Biochemist: The target is a type II toxin-antitoxin system RelE/ParE family toxin from Eubacteriales: MNVKYRPSAIFDIESTAGYMEHELGNENAARKFRTRILQGISLLKKQPMMGMLLKERFDEIETEIRFFIIDKQIVFYEVNAAIEQIEVIRVLDSRTDYLALLFSQD

The starting nanobody, numbered sequentially along its chain, is: EVQLVESGGGLVQAGGSLGLSCSASGLDFKPDEMGWYRQAPGKQREFVARINYFGSTKYADTVKGRFTISRDNAKNTVYLQMNSLKPEDTAVYYCSSSSLVAGQYWGQGTLVTVSS

Co-folded model of the target and the binder:
Amino acid sequence: MNVKYRPSAIFDIESTAGYMEHELGNENAARKFRTRILQGISLLKKQPMMGMLLKERFDEIETEIRFFIIDKQIVFYEVNAAIEQIEVIRVLDSRTDYLALLFSQD
Amino acid sequence: EVQLVESGGGLVQAGGSLGLSCSASGLDFKPDEMGWYRQAPGKQREFVARINYFGSTKYADTVKGRFTISRDNAKNTVYLQMNSLKPEDTAVYYCSSSSLVAGQYWGQGTLVTVSS
């Protein structure tokens, strides 16, 4: 399966890593963060259904969004089996209002 | 760290009403689900009510029609309005909360005593 990133997911990853590099001055933390996130996402190529369906936690929403956790980051994604594609939607810190961010427009 | 603080417990006459509240605190915390459990002396802790981030509610059969759960997402606070109280409702009431990344957090509990 192919992995595609929404622009917002790329921005999420790079904003977090950029904060570690530039505001905290910690290049090792930023490198470790990128490596762990990308390695976790790469597991989806073999196990696209490994994340939990968000609608199993919230039965009133109609969505096929799945999620899994790497440290304190939540990776939200969808699987499009028809085109063998995994789309990474957002990579959000668990301490943010991630449901508001996930379902916000734009 | 997440902390849950219950308030509103006390002594009330059978047939009376009591409102409980519970505030969740912690840096940048917004719980996906909040709820209430209770434990009477000598019994196991039992589910009372829960409400999720989107407002969907569930109740134990023993409290349906008498208890109402609500939440204020802006304050990270959950409320339990208890009406038509019975002596069988006497218990320590525990607030709970959870998120996608964490298991359940529990408060220290507040005692509700319903006298006949």

Structural biologist: All structures and binding outcomes here are predictions, with no measurements behind them.

Biochemist: What does D32I+N52F do to the nanobody?

Structural biologist: Predicted binding is greatly reduced. Originally, binder D32 hydrogen-bonds to target Y98, binder N52 hydrogen-bonds to target E60, and both lie against target F58. Hydrophobic side chains cannot supply those bonds, which may matter, but the variant has no reliable placement to inspect.

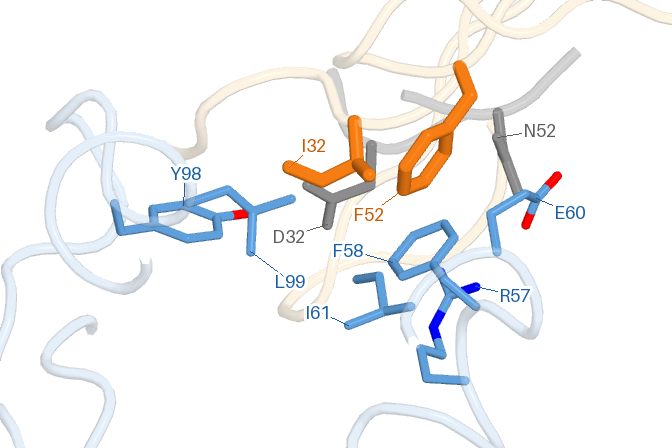
D32I+N52F near target F58, E60 and Y98, with old side chains gray, new ones orange and target residues blue. Throughout, dashed lines are the polar contacts of just the one model drawn; only those that persist from model to model count as bonds in the text.

Biochemist: And F54Y+S56G?

Structural biologist: It comes out far behind in the prediction. Binder F54 normally nestles among target F58, I61 and F103, while binder S56 meets target E60. The new contacts are uncertain, but tyrosine's hydroxyl may suit that oily patch poorly.

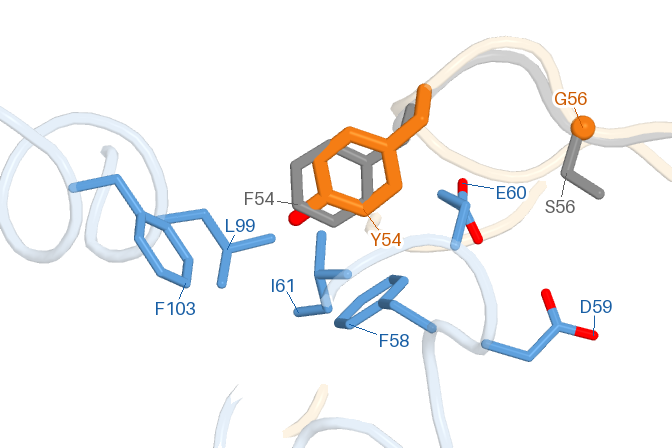
F54Y+S56G laid onto the earlier pose, near target F58, E60, I61 and F103.

Biochemist: How does F29L+L100I fare?

Structural biologist: Predicted binding is reduced, with no dependable pose. Binder F29 has no consistent contact, but binder L100 fills a pocket lined by target L54, R57, F58, F67, I74, F76 and Y98. Isoleucine branches closer to the backbone and may fit it less well.

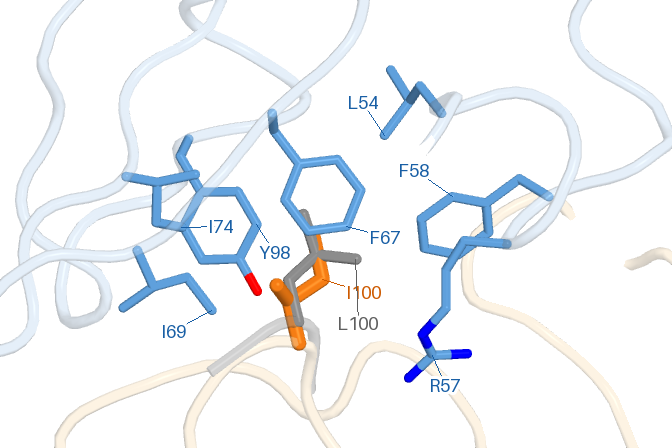
L100I among target L54, F58, F67, I74 and Y98.

Biochemist: What about N52Y+L100F?

Structural biologist: The modelled interface deteriorates sharply. Rings replace both the small amide that bonds to target E60 and the leucine in the pocket. Crowding is plausible at either site, though the new arrangement is unresolved.

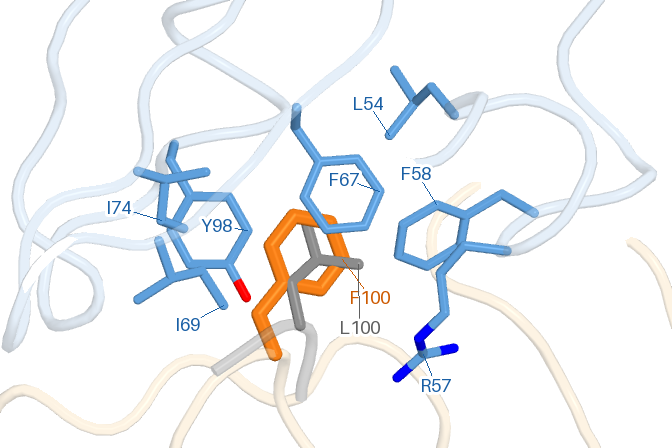
L100F among target L54, F58, F67 and Y98.

Biochemist: What happens with D32Q+L100K?

Structural biologist: This trial falls far behind in the prediction, without a clear binding mode. Lysine would bring a charge into the largely hydrophobic pocket, and glutamine lengthens the side chain that bonds to target Y98. Either could be costly.

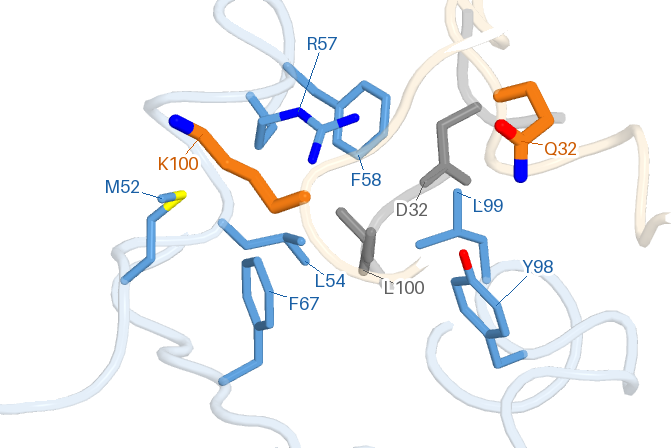
D32Q+L100K laid onto the earlier pose, near target R57, F58, F67 and Y98.

Biochemist: And D32N+Y53I?

Structural biologist: Predicted binding is much reduced. Binder Y53 hydrogen-bonds to target D97 and rests on target L99. Isoleucine lacks its ring and hydroxyl, while asparagine removes the charge at binder position 32. Without a trustworthy pose, I cannot say which contacts survive.

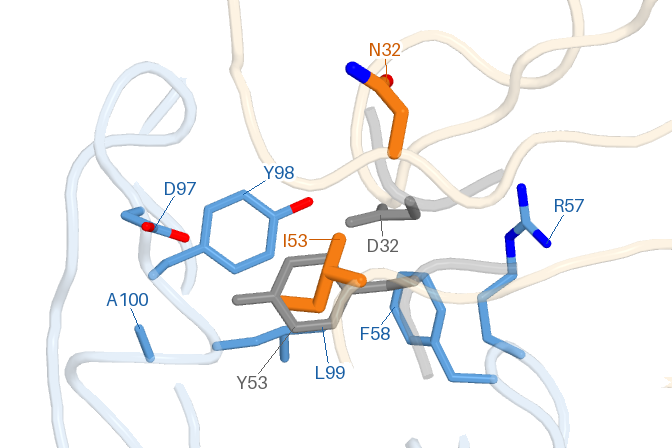
D32N+Y53I beside target D97, Y98 and L99.

Biochemist: Where does N52Y+F54Y land?

Structural biologist: Far behind in the prediction, with its placement uncertain. Both original residues touch target F58, so two tyrosines might compete for room around that ring.

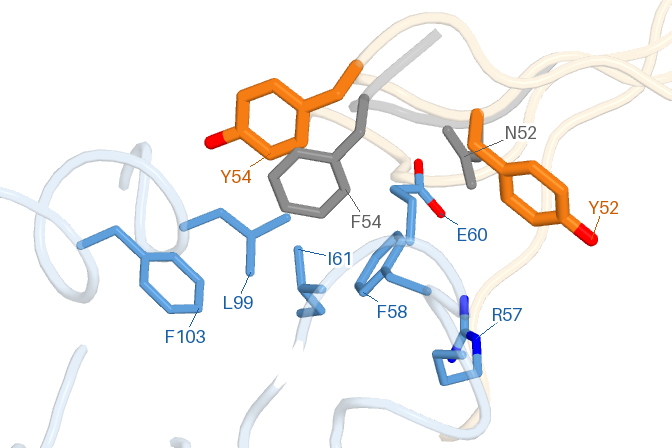
N52Y+F54Y laid onto the earlier pose, near target F58, E60 and F103.

Biochemist: What does N52G+L100Y give?

Structural biologist: A large drop in predicted binding, and no settled geometry. Glycine deletes the side chain that reaches target E60, and tyrosine would put a bulky, polar-tipped ring where leucine meets target F67 and I74. Both are possible causes.

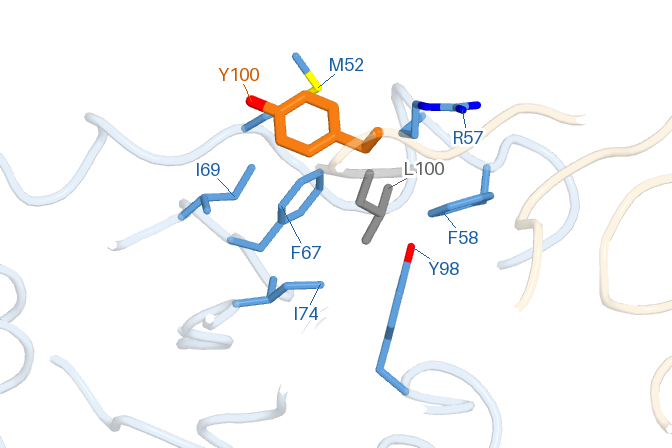
L100Y among target F58, F67, I74 and Y98.

Biochemist: How about D32S+L100Q?

Structural biologist: The modelled interface deteriorates badly, leaving the new contacts unknown. Serine may be too short to reach target Y98 as aspartate does, and glutamine is probably too polar for leucine's pocket.

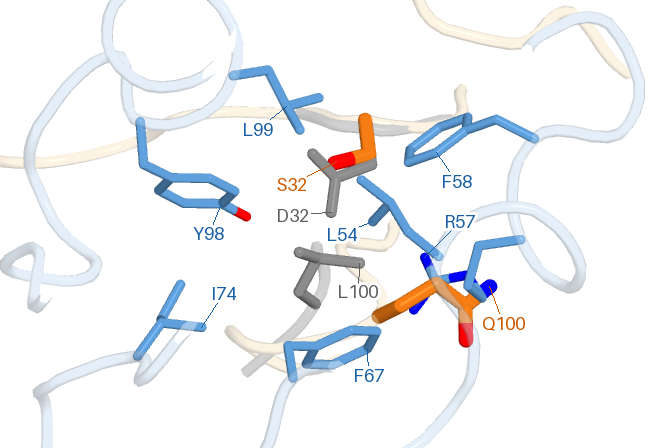
D32S+L100Q laid onto the earlier pose, near target F58, F67 and Y98.

Biochemist: And D32E+L100V?

Structural biologist: It comes out far behind in the prediction, although charge and hydrophobicity are preserved. Both original residues contact target F58 and Y98. No convincing pose emerges, but longer glutamate and shorter valine suggest that reach matters as well as chemical class.

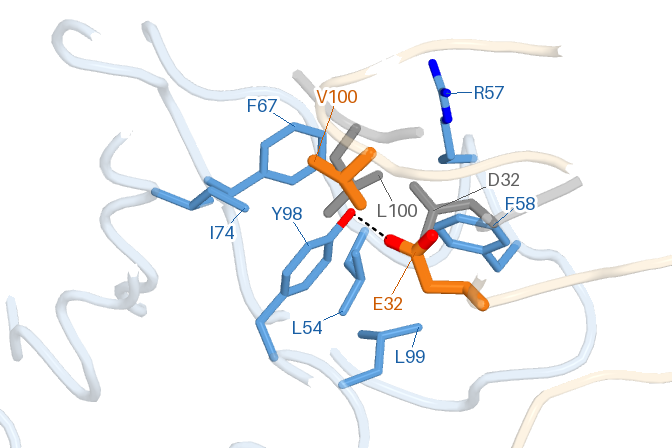
D32E+L100V near target F58, F67, Y98 and L99.

Biochemist: What comes of N52F+S99F?

Structural biologist: Predicted binding is strongly reduced, and the nanobody cannot be placed with confidence. Binder S99 only grazes target R57 and Y98, whereas binder N52 bonds to target E60. Losing that amide is one possible explanation.

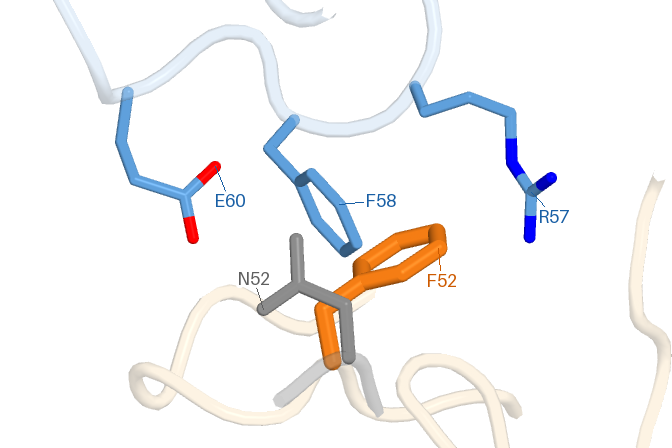
N52F laid onto the earlier pose, beside target R57, F58 and E60.

Biochemist: And D32L+Y53N?

Structural biologist: The modelled interface deteriorates severely. Leucine cannot reproduce aspartate's bond to target Y98, and asparagine may not span target D97 and L99 as tyrosine does. That is inferred from the old contacts, since the new ones are unclear.

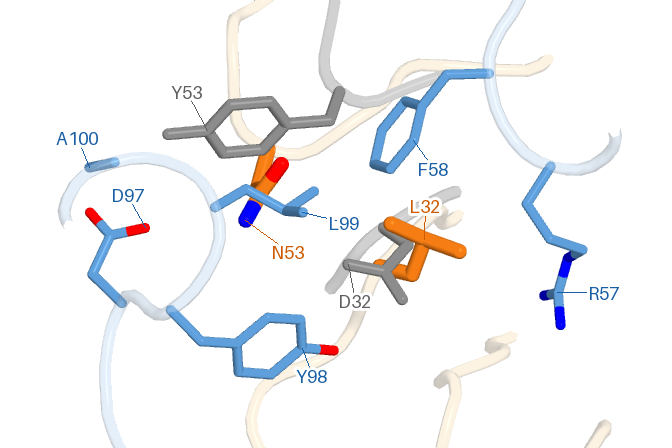
D32L+Y53N beside target F58, D97, Y98 and L99.

Biochemist: How does N52Q+G55K fare?

Structural biologist: Predicted binding is improved, and this replaces the starting design as the running best. Binder Q52 stays against target F58 but trades the bond to target E60 for hydrogen bonds to the backbone of target R57 and D59. Binder S56 also gains a bond to target D59, while binder K55, like the glycine before it, has no regular partner. The longer amide may explain the gain, though neither substitution is tested alone.

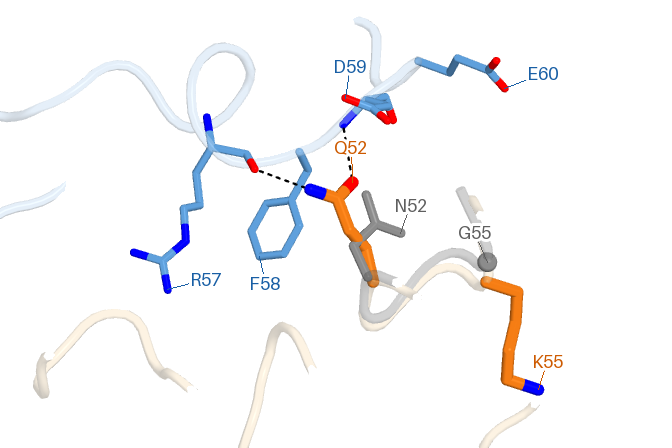
N52Q+G55K with target R57, F58, D59 and E60.

Biochemist: From there, what does K30M+F54L do?

Structural biologist: It drops far behind in the prediction, with no reliable pose. In the running best, binder K30 lies along target T96 and D97, and binder F54 contacts target F58, I61, L99 and F103. Methionine removes a potentially useful charge near an aspartate, and leucine may cover the hydrophobic patch less fully.

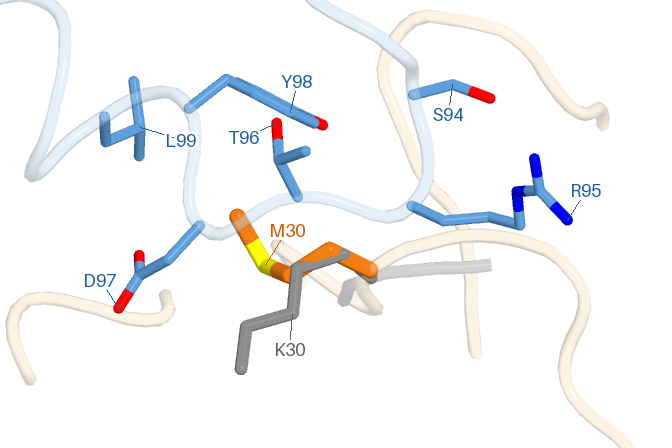
K30M near target R95, T96 and D97.

Biochemist: What about F29E+S99F?

Structural biologist: The modelled interface improves, so both are carried forward. Binder position 29, previously without a stable contact, now touches target S94 and Y98 and hydrogen-bonds to the latter. Binder F99 merely brushes target R57, losing the backbone bond made by serine. Binder L100 also loses contact with target I74 and F76, and its backbone bond to target Y98. Glutamate's new contacts may outweigh those losses.

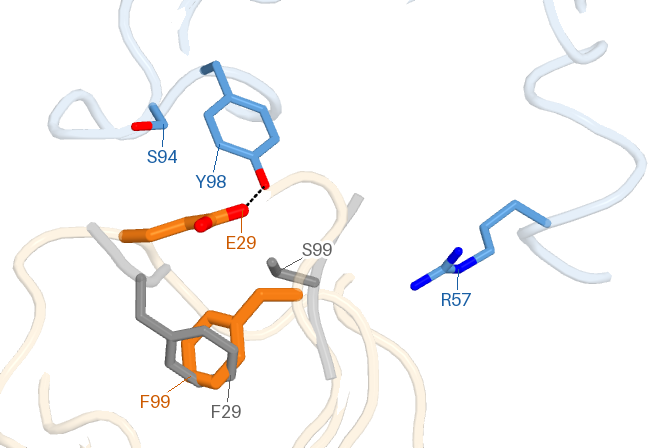
F29E+S99F with target R57, S94 and Y98.

Biochemist: And S56N+L100S?

Structural biologist: Predicted binding is heavily reduced. Binder S56 only skims target D59 and E60 at this stage, but binder L100 still presses against target R57, F67 and Y98. Small, polar serine probably leaves that space poorly filled, although the variant's position is uncertain.

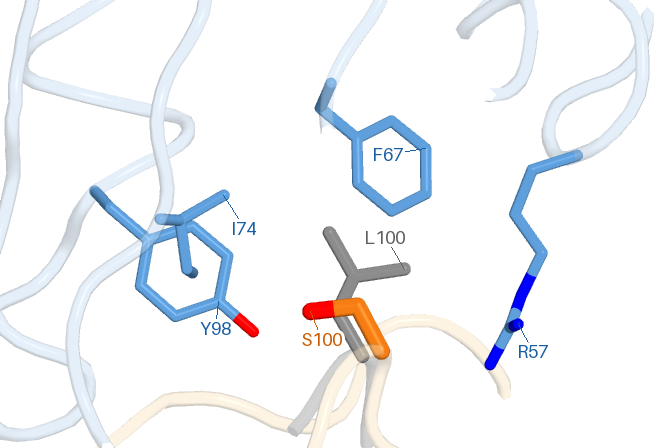
L100S laid onto the earlier pose, near target R57, F67, I74 and Y98.

Biochemist: What happens with E29G+K30P?

Structural biologist: Predicted binding is essentially unchanged, so the running best stays. Glutamate's contacts with target S94 and Y98 vanish, but binder G29 and D28 form main-chain hydrogen bonds with the backbone of target R95, as D28 gives up its packing there. Binder P30 keeps lysine's contact with target D97, and binder D32 regains its contact and bond with target Y98. Gains and losses seem to cancel.

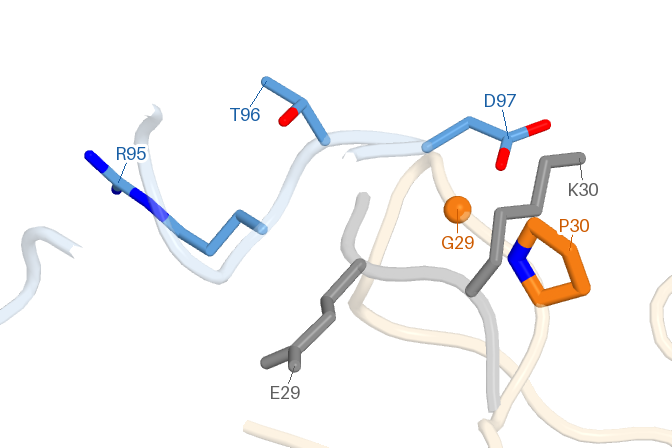
E29G+K30P near target R95, T96 and D97, with the old binder laid onto the new pose.

Biochemist: Where does D32Y+F99S land?

Structural biologist: Far ahead in the prediction, becoming the running best. Binder D32 has a salt bridge to target R57 and touches target F58; tyrosine gives up the charge and lies against both. Binder position 99 returns to serine, losing its faint contact with target R57, and binder S56 settles against target D59. A broad ring plausibly suits the flat arginine and phenylalanine groups, but removing binder F99 could also contribute.

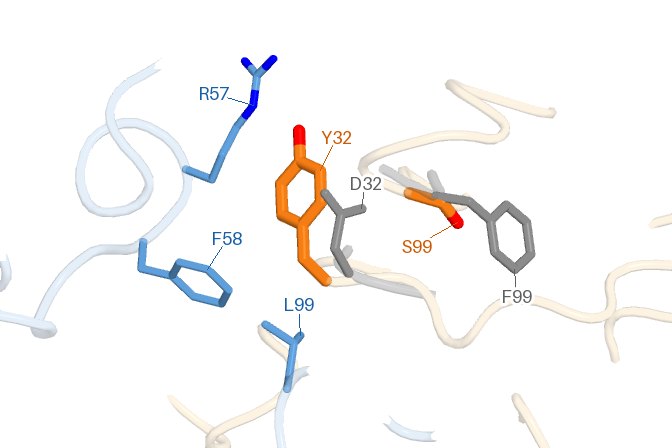
D32Y+F99S with target R57, F58 and L99.

Biochemist: And D28Q+Y53Q?

Structural biologist: The modelled interface deteriorates greatly, so neither is kept. Binder position 28 switches from resting on target R95 to hydrogen-bonding with it. Binder Q53 touches target D97 and L99 and bonds to the backbone of target Y98 and L99, but tyrosine's bond to target D97 disappears. Binder S56 also loses its bond and contact with target D59. Apparently the new hydrogen bonds do not repay those losses.

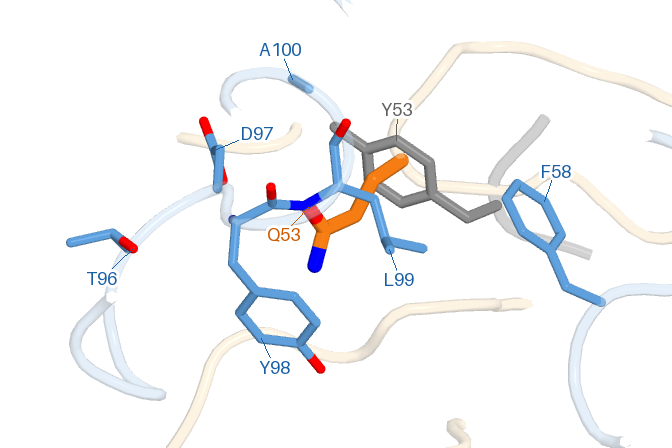
Y53Q beside target D97, Y98 and L99.

Biochemist: Which design is best overall?

Structural biologist: The one carrying F29E+D32Y+N52Q+G55K, far ahead of the start in the prediction and with a confidently modelled interface: EVQLVESGGGLVQAGGSLGLSCSASGLDEKPYEMGWYRQAPGKQREFVARIQYFKSTKYADTVKGRFTISRDNAKNTVYLQMNSLKPEDTAVYYCSSSSLVAGQYWGQGTLVTVSS

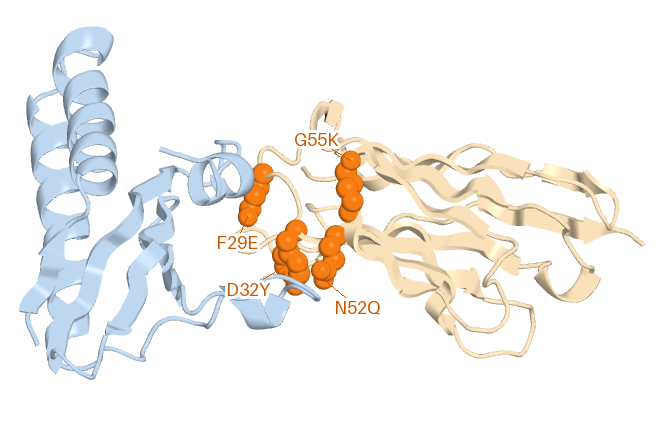
The final complex, with the target pale blue, the binder pale orange and side chains that differ from the start as orange spheres.

Biochemist: So what does this target want from a binder?

Structural biologist: The predictions favor hydrophobic contacts bordered by well-placed polar groups, though paired substitutions make each position's preference an inference. Around target F58, they favor binder Y32, whose ring also covers target R57; binder Q52, whose amide reaches the target backbone; and binder F54, which extends over target I61, L99 and F103. Nearby, aliphatic binder L100 meets target F67 and Y98, and binder V101 meets target I69 and I74.

Among the polar contacts, they favor binder E29 bonding to target Y98, binder Y53 bonding to target D97, and binder R50 and S56 holding target D59 through a salt bridge and a hydrogen bond. Binder K55 and S99 have no evident contact role.

The predictions disfavor every pair that replaces binder L100, F54 or Y53, even conservatively. They also argue against aromatics or glycine at binder position 52, and against aliphatic or non-aromatic polar replacements at position 32.